Target, a peptidyl-prolyl cis-trans isomerase (possibly one domain of it): MATTTPSGLQIDDVQTGSGAEAKAGRSVQVHYTGWLHDPKAPNGRGQKFDSSKDRNDPFEFSLGAGMVIRGWDEGVQGMKEGGVRVLTIPAELGYGARGAGGVIPPNATLVFEVELLKA
Starting binder, a nanobody: EVQLVESGGGLVQTGDSLRLSCAASGSTRSINDMAWFRQAPGKQRELVARVDRILLEKYADFAKVRFTISRDTAKQTVYLQMSSLRPEDTAVYYCAVYKRGDYYWGQGTQVTVSS

Structure prediction before any mutation:
């Protein structure tokens, strides 16, 4: 069931994990796939722009530290190992009006599927 | 071991643009951030910009308007597009990657902006 937080982040817990919980201040490891949001696409998943699974190279980062977009710092918290969340991230919690490197257009809403591997 | 090869430096005039590039090779798994730093004579090395795995860009205040960092993850290459260059941008520009808790550095490329 998808919920929308006060910040405007939409979170859908596709699979609830059973292991350690992801908490701010801790290092976490994820697999992810990112798409540009497209309301005409199935499940809003437009153009895929990146996936850690394409290289089998999980991404490790410090949660809540501003080392990733705000939608991730908010949306990954509370996941448990083995869990999968789909995050629909409005631009203000993503890459804003600036976008990113010609890959993310200005003001883009994003869809990320995030699997928590370690917390 | 990760190896970094910078290119694109040189002598330019005030107002010119310049594009730096840096390719990472060797042990490139688990690279998190790719970044540009600079060091002017007599000054400490300072961050110019960085970009992470999911393309989040961060800029020093002096760089926010005039410089753009970008990253090609498939090529493990980071770029710095510098516009409206000023003499105070004269420095050695260093490519850096953050991998598994450690920074790895290139040799640096000189950028000189004449008035």
């Amino acid at each position: 069931m998808a919920t929308t937080t006060p910040s405007g982040l939409q979170i859908d817990d596709v699979q609830t994990g059973s292991g350690a919980e992801a908490k701010a201040g801790r290092s976490v490891q994820v697999h992810y796939t990112g798409w540009l949001h497209d309301p005409k696409a199935p499940n809003g998943r437009g153009q895929k722009f990146d996936s850690s699974k394409d290289r089998n190279d999980p991404f490790e980062f410090s949660l809540g530290a501003g080392m990733v977009i705000r939608g991730w710092d908010e949306g990954v918290q509370g996941m448990k190992e083995g869990g999968v969340r789909v995050l629909t991230i409005p631009a203000e919690l993503g890459y804003g009006a600036r976008g990113a490197g010609g890959v993310i257009p200005p003001n883009a809403t994003l869809v990320f599927e995030v699997e928590l591997l370690k917390a | 071991e990760v190896q970094l090869v910078e290119s694109g430096g040189g002598l330019v005039q005030t107002g010119d643009s310049l594009r730096l590039s840096c390719a990472a090779s060797g042990s490139t798994r688990s690279i998190n951030d790719m970044a540009w730093f600079r060091q002017a004579p007599g000054k400490q090395r300072e961050l110019v910009a960085r970009v992470d795995r999911i393309l989040l860009e961060k800029y020093a205040d002096f760089a926010k308007v005039r410089f753009t960092i970008s990253r090609d993850t498939a090529k493990q290459t980071v770029y710095l597009q510098m516009s409206s260059l000023r003499p105070e941008d004269t420095a050695v520009y260093y490519c850096a990657v953050y991998k598994r808790g450690d920074y790895y550095w290139g040799q640096g490329t000189q950028v000189t902006v004449s008035s």

Residues are numbered sequentially along each chain shown, so the binder's numbers are not those of an antibody numbering scheme. The target belongs to a family of enzymes that help proteins fold by flipping the peptide bonds before prolines.

The site on the target has a greasy, largely aromatic center, where Y32, F59, V68, W72 and Y95 sit close together. To one side lie F49, D50 and V103. Around these run loops with a more polar character: N56, D57 and P58 in one, G66 to I69 in another, and R98 to G101 in a third, where R98 brings a positive charge.

The starting nanobody meets this site mostly with CDR2. Its I54 sits in the greasy center, L55 touches V103, L56 rests on V68 and I69, and E57 forms a salt bridge with R98. From CDR1, R29 and S30 reach the loop at N56 and D57. Everything here, structures and binding outcomes alike, is computed; nothing has been measured in the lab.

The first mutant is L55F, in the middle of CDR2. The model suggests that it leaves affinity for the target higher than before, so F55 enters the baseline. The old leucine touches only V103 on the target. The phenylalanine keeps that contact and adds F49 and D50. A plausible reason is size: the larger aromatic side chain covers more of the surface here.

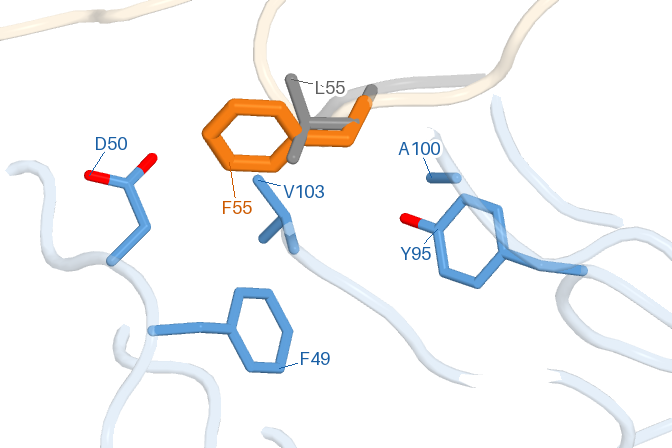
L55F in close-up, with the old side chain in gray, the new one in orange and target residues F49, D50, Y95, A100 and V103 in blue. Each close-up shows one of several predicted models, with close polar atoms joined by dashes; the description keeps to bonds found in a majority of the models.

Next door is I54F. In terms of predicted binding, this edit is a large step backward from the running best, and I54 stays. In the baseline, I54 nestles among Y32, F59, V68 and W72 of the target, while its backbone hydrogen-bonds to Y95. The model cannot place F54 reliably, so there are no new contacts to read. The bulkier ring may simply be too large for a space that isoleucine already fills.

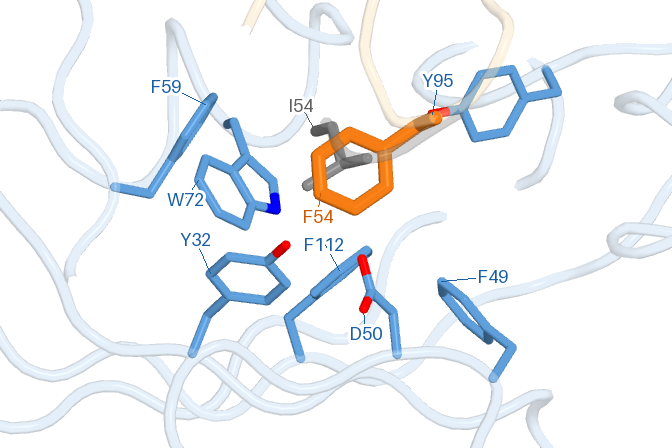
I54F in close-up, among target residues Y32, F49, D50, F59, W72, Y95 and F112.

In CDR1, the mutant is R29K. Relative to the running best, predicted binding persists essentially unchanged, and the baseline keeps its arginine. R29's side chain hydrogen-bonds to the backbone of target residues R55 and N56 and lies against D57. Lysine keeps the N56 bond and the D57 contact but loses the bond to R55. Both side chains are long and positively charged, which probably explains why they are so nearly interchangeable beside the acidic D57.

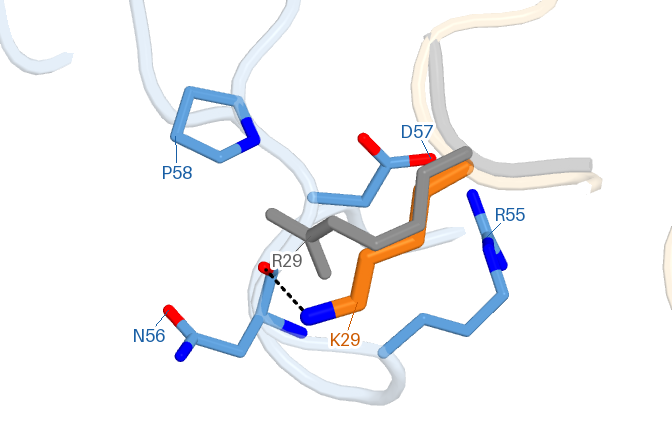
R29K in close-up, with target residues R55, N56, D57 and P58.

I54L revisits the center of the site. Owing to this edit, the modelled complex weakens, and isoleucine is retained. The contacts say little about why: L54 still touches Y32, F59, V68 and W72, and its backbone still bonds to Y95. The one recorded loss is at the neighboring F55, which no longer meets the target's F49. Leucine is the same size as isoleucine but branches differently, so the fit here may depend on shape as well as greasiness.

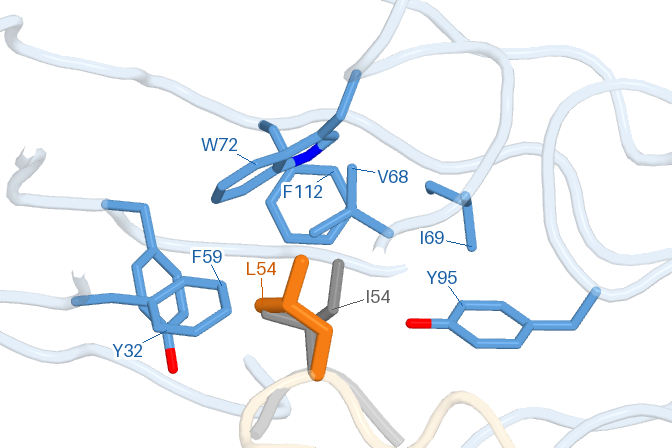
I54L in close-up, with target residues Y32, F59, V68, I69, W72, Y95 and F112.

The double mutant F55L + R100G changes CDR2 and CDR3 together. The pair is predicted to impair binding, and neither edit is carried forward. F55 has its contacts with F49, D50 and V103 to lose, whereas R100 has no lasting contact with the target in the baseline. Neither new residue is placed with confidence. Losing the aromatic ring may well matter, but with two changes made at once, this mutant cannot say how much each contributes.

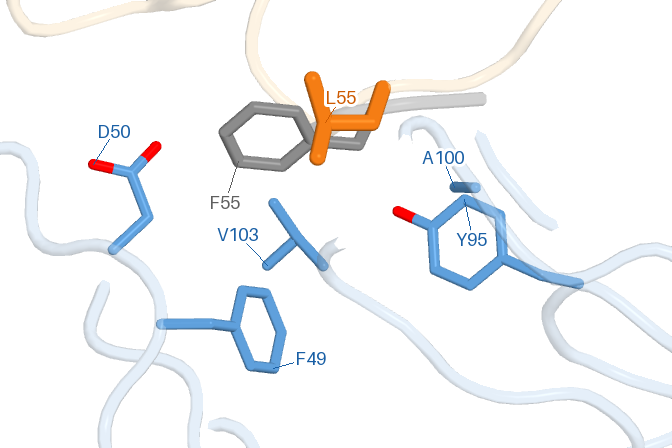
The F55L half of the double mutant in close-up, with target residues F49, D50, Y95, A100 and V103.

F55D puts an acid at the same CDR2 position. The predicted binding outlook is strongly negative, and F55 remains. The phenylalanine's contacts with F49, D50 and V103 give way to a side chain the model cannot settle. Aspartate is small and negatively charged, so it offers little to the greasy F49 and V103 and would probably be repelled by the target's own acid, D50.

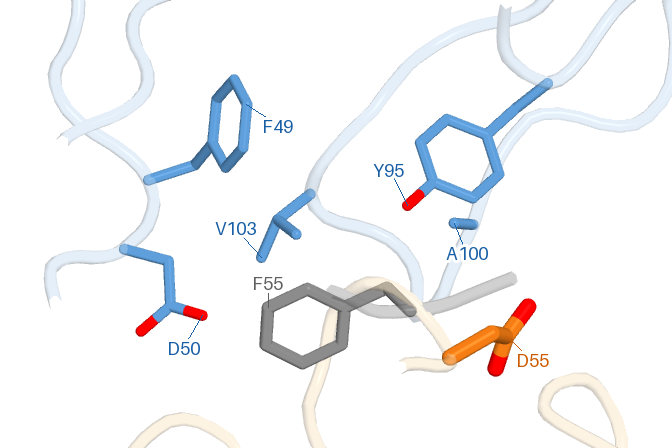
F55D in close-up, facing target residues F49, D50, Y95, A100 and V103.

Y59D moves to the far end of CDR2. The model suggests that it leaves affinity for the target much lower than before, so the tyrosine stays. Y59 both hydrogen-bonds to the target's R98 and lies against it. On paper, an acid could pair with that arginine, but D59 has no reliable placement. Opposite charge alone does not seem to make up for the lost aromatic bulk.

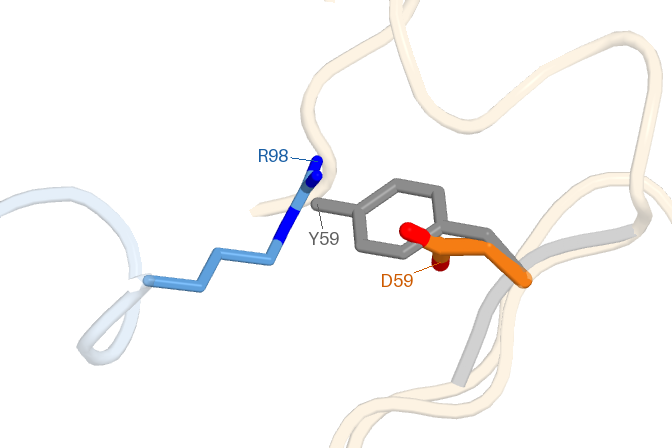
Y59D in close-up beside target residue R98, with the mutant laid onto the earlier design's pose.

With R53V, the edit falls one position before I54. In terms of predicted binding, it is a step backward from the running best, and the baseline is unchanged. R53 has a mixed role: it forms a salt bridge with the target's D57, hydrogen-bonds to that residue's backbone and rests on F59, yet it also sits close to the like-charged R55. Valine's position is uncertain. Its side chain can neither hydrogen-bond nor carry a charge, which probably costs more than easing the tension with R55 returns.

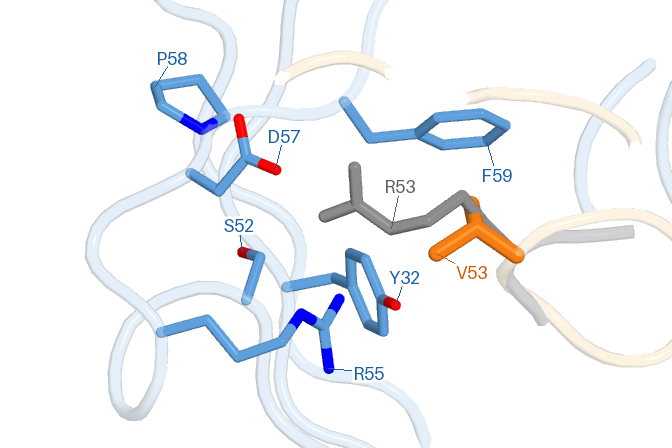
R53V in close-up, with target residues Y32, S52, R55, D57, P58 and F59.

D52N is a subtle swap near the start of CDR2. Relative to the running best, predicted binding improves, and N52 joins F55 in the baseline. The old aspartate only grazes M67 and V68 on the target. The asparagine's side chain hydrogen-bonds to the backbone of M67, and R53 gains a bond to the backbone of P58. Replacing a charged acid with a neutral amide of nearly the same size may suit this stretch of loop better.

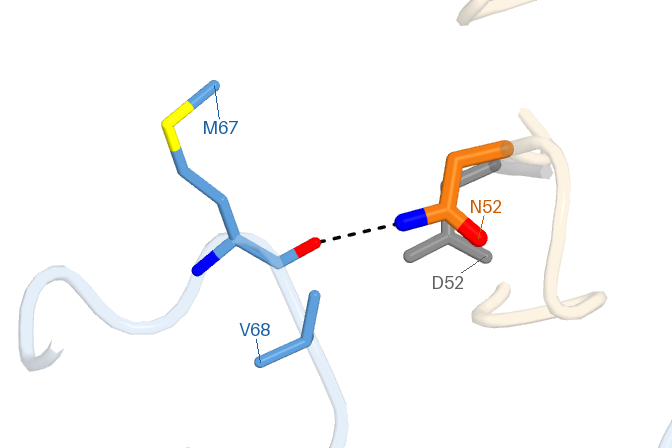
D52N in close-up, with target residues M67 and V68.

F55I tests a branched aliphatic side chain at position 55. Owing to this edit, the modelled complex weakens greatly, and F55 holds its place. The contacts with F49, D50 and V103 are in doubt, because the model gives I55 no dependable position. Isoleucine is greasy but smaller than phenylalanine and has no ring, so it probably covers too little of this patch.

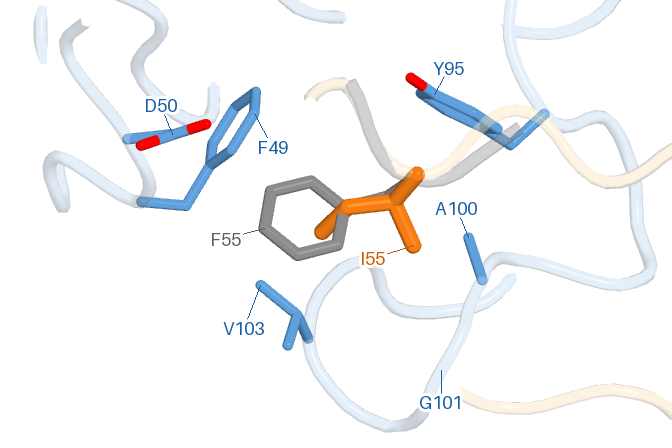
F55I in close-up, with target residues F49, D50, Y95, A100, G101 and V103.

Y59L tries a greasy side chain opposite R98. It is predicted to impair binding severely, and Y59 is kept. Leucine cannot make the tyrosine's hydrogen bond to R98, and it has no aromatic face to lay against that arginine. Its modelled placement is too uncertain to show any replacement contact.

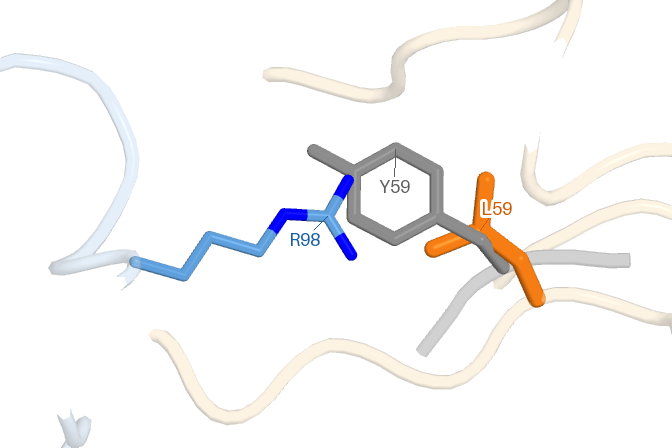
Y59L in close-up beside target residue R98.

Y59H keeps a ring at that position, though a smaller one. The predicted binding outlook is negative, and the baseline does not move. Although histidine is aromatic and polar, H59 holds no lasting contact with the target, whereas Y59 both bonds to and lies against R98. The shorter reach of the side chain is a likely reason.

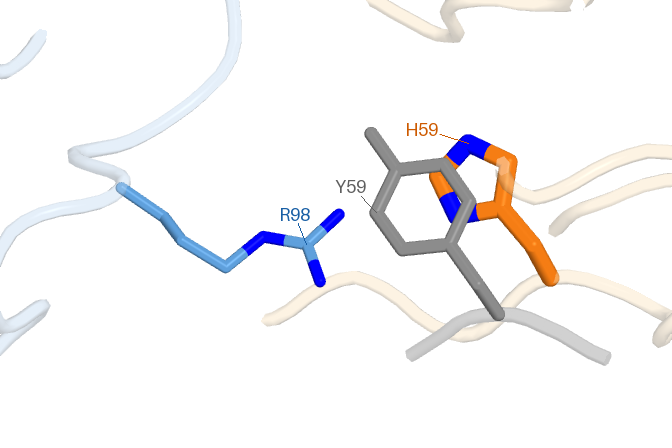
Y59H in close-up beside target residue R98.

Y59A trims the side chain almost to nothing. The model suggests that it leaves affinity for the target much lower than before, so tyrosine remains. A59 makes no lasting contact with the target, and the binder's E57 also loses its touch on A100. Alanine is probably too small to reach R98 at all.

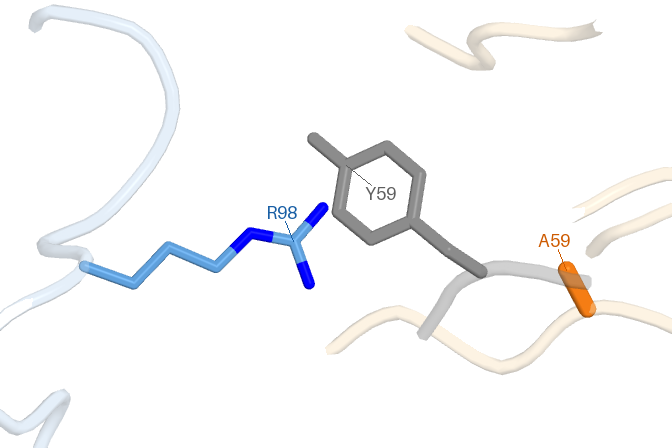
Y59A in close-up beside target residue R98.

R53Y places a large aromatic residue next to I54. In terms of predicted binding, it is a large step backward from the running best, and R53 stays. By this stage the arginine bonds to the backbone of both D57 and P58, as well as forming its salt bridge with D57 and resting on F59. Y53 cannot be placed with confidence. Tyrosine can still hydrogen-bond, so polarity alone is not enough here; its bulky, rigid ring may be hard to accommodate.

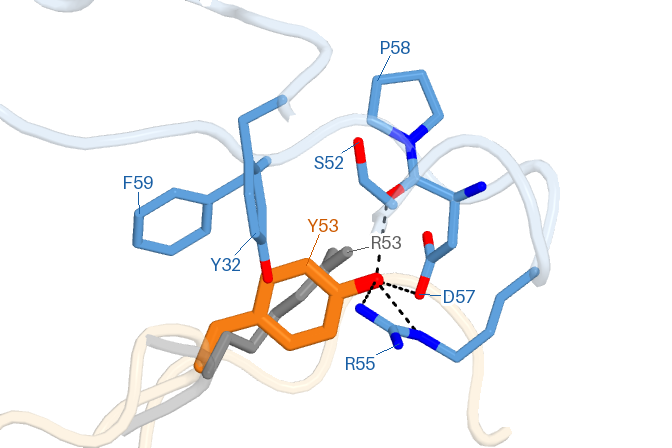
R53Y in close-up, with target residues Y32, S52, R55, D57, P58 and F59.

L56Y swaps an aliphatic residue in CDR2 for an aromatic one. Relative to the running best, predicted binding improves, and Y56 joins the baseline. The leucine touches only V68 in the current model, while the tyrosine spans M67, V68 and I69. Nearby, K58 gains a hydrogen bond to the backbone of G66, though the binder's T73 loses its contact with R55. The larger side chain probably helps by covering more of this greasy loop.

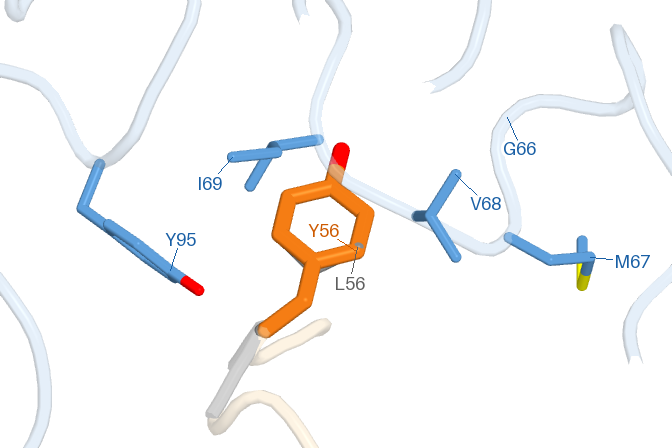
L56Y in close-up, with target residues G66, M67, V68, I69 and Y95.

F55L appears again, this time alone. Owing to this edit, the modelled complex weakens greatly, and F55 stays. Leucine still touches V103 but gives up F49 and D50. This isolates the loss of the phenylalanine, and the smaller side chain's reduced coverage is the likely cause. It does not settle what R100G does, since the earlier pair was tried on a different baseline.

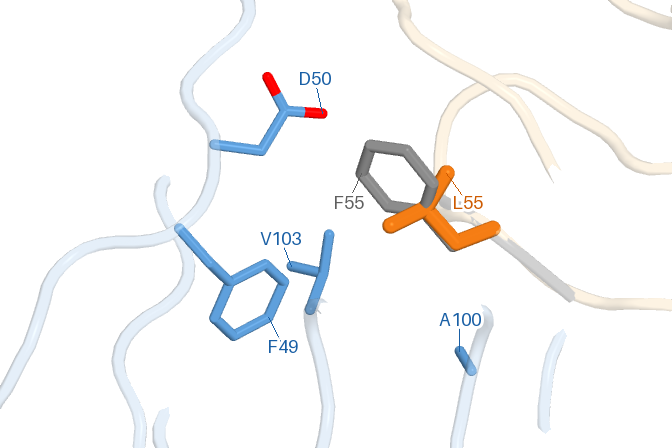
F55L in close-up, with target residues F49, D50, A100 and V103.

R29K + R53Q combines a CDR1 edit with a CDR2 edit. The pair is predicted to improve binding, and both edits enter the baseline. K29 keeps the arginine's bond to the backbone of N56 and its contact with D57. Q53 gives up the salt bridge with D57 but also the proximity of like charge to R55. Its side chain still bonds to the backbone of D57 and rests on F59, and its own backbone now bonds to Y32. T73 regains R55, while S30's bond to D57 and N32's contact with F59 drop out of this comparison. R29K alone made no real difference earlier, so Q53 may bring most of the predicted gain, but it was never tried alone.

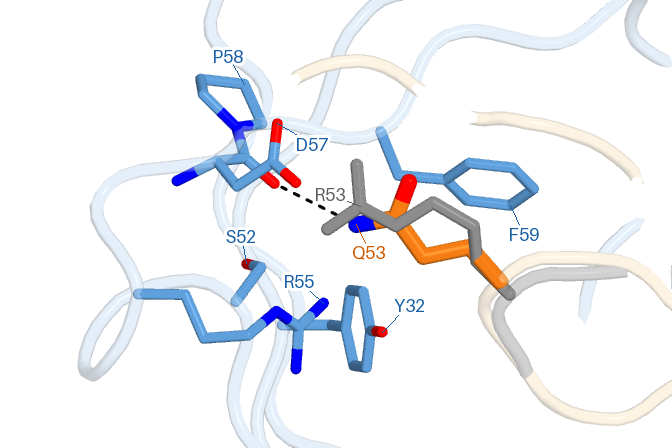
The R53Q half of the double mutant in close-up, with target residues Y32, S52, R55, D57, P58 and F59.

That mutant is the overall best, carrying R29K, D52N, R53Q, L55F and L56Y, and its predicted binding is far better than the starting design's.

Best design: EVQLVESGGGLVQTGDSLRLSCAASGSTKSINDMAWFRQAPGKQRELVARVNQIFYEKYADFAKVRFTISRDTAKQTVYLQMSSLRPEDTAVYYCAVYKRGDYYWGQGTQVTVSS

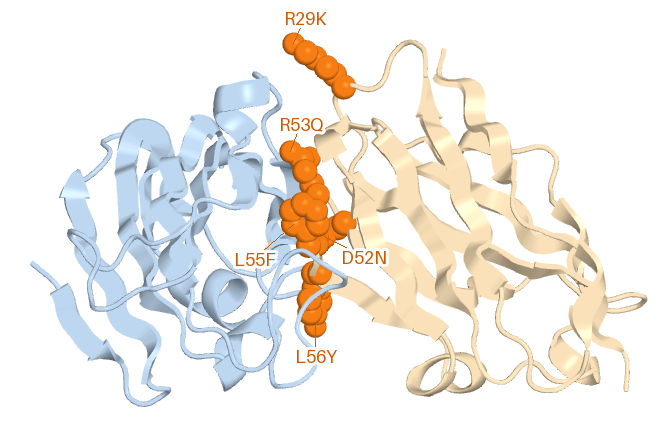
The whole final complex, with the target in pale blue, the binder in pale orange and the side chains that differ from the start shown as orange spheres.

What does this target want from a binder? The predictions favor a CDR2 that does most of the work. At its heart, position 54 wants isoleucine: phenylalanine and even leucine are predicted to be worse. Position 55 wants phenylalanine beside F49, D50 and V103, with leucine, isoleucine and aspartate all falling short. Position 56 favors tyrosine over leucine along M67 to I69.

The polar positions need more care. At 52, neutral asparagine is favored over aspartate. At 53, glutamine looks promising, with the caveat that it arrived alongside R29K; valine and tyrosine are better avoided. At 29, lysine and arginine seem equally suitable near D57.

Facing R98, position 59 calls for tyrosine. Aspartate, leucine, histidine and alanine all fare worse, so neither charge, greasiness nor a smaller ring appears to replace it. E57's salt bridge with the same arginine persists in the final model and seems worth keeping, although no edit tested it. In short, the predictions favor broad aromatic side chains at 55, 56 and 59, a closely fitted isoleucine at 54, and neutral polar groups at 52 and, more tentatively, 53.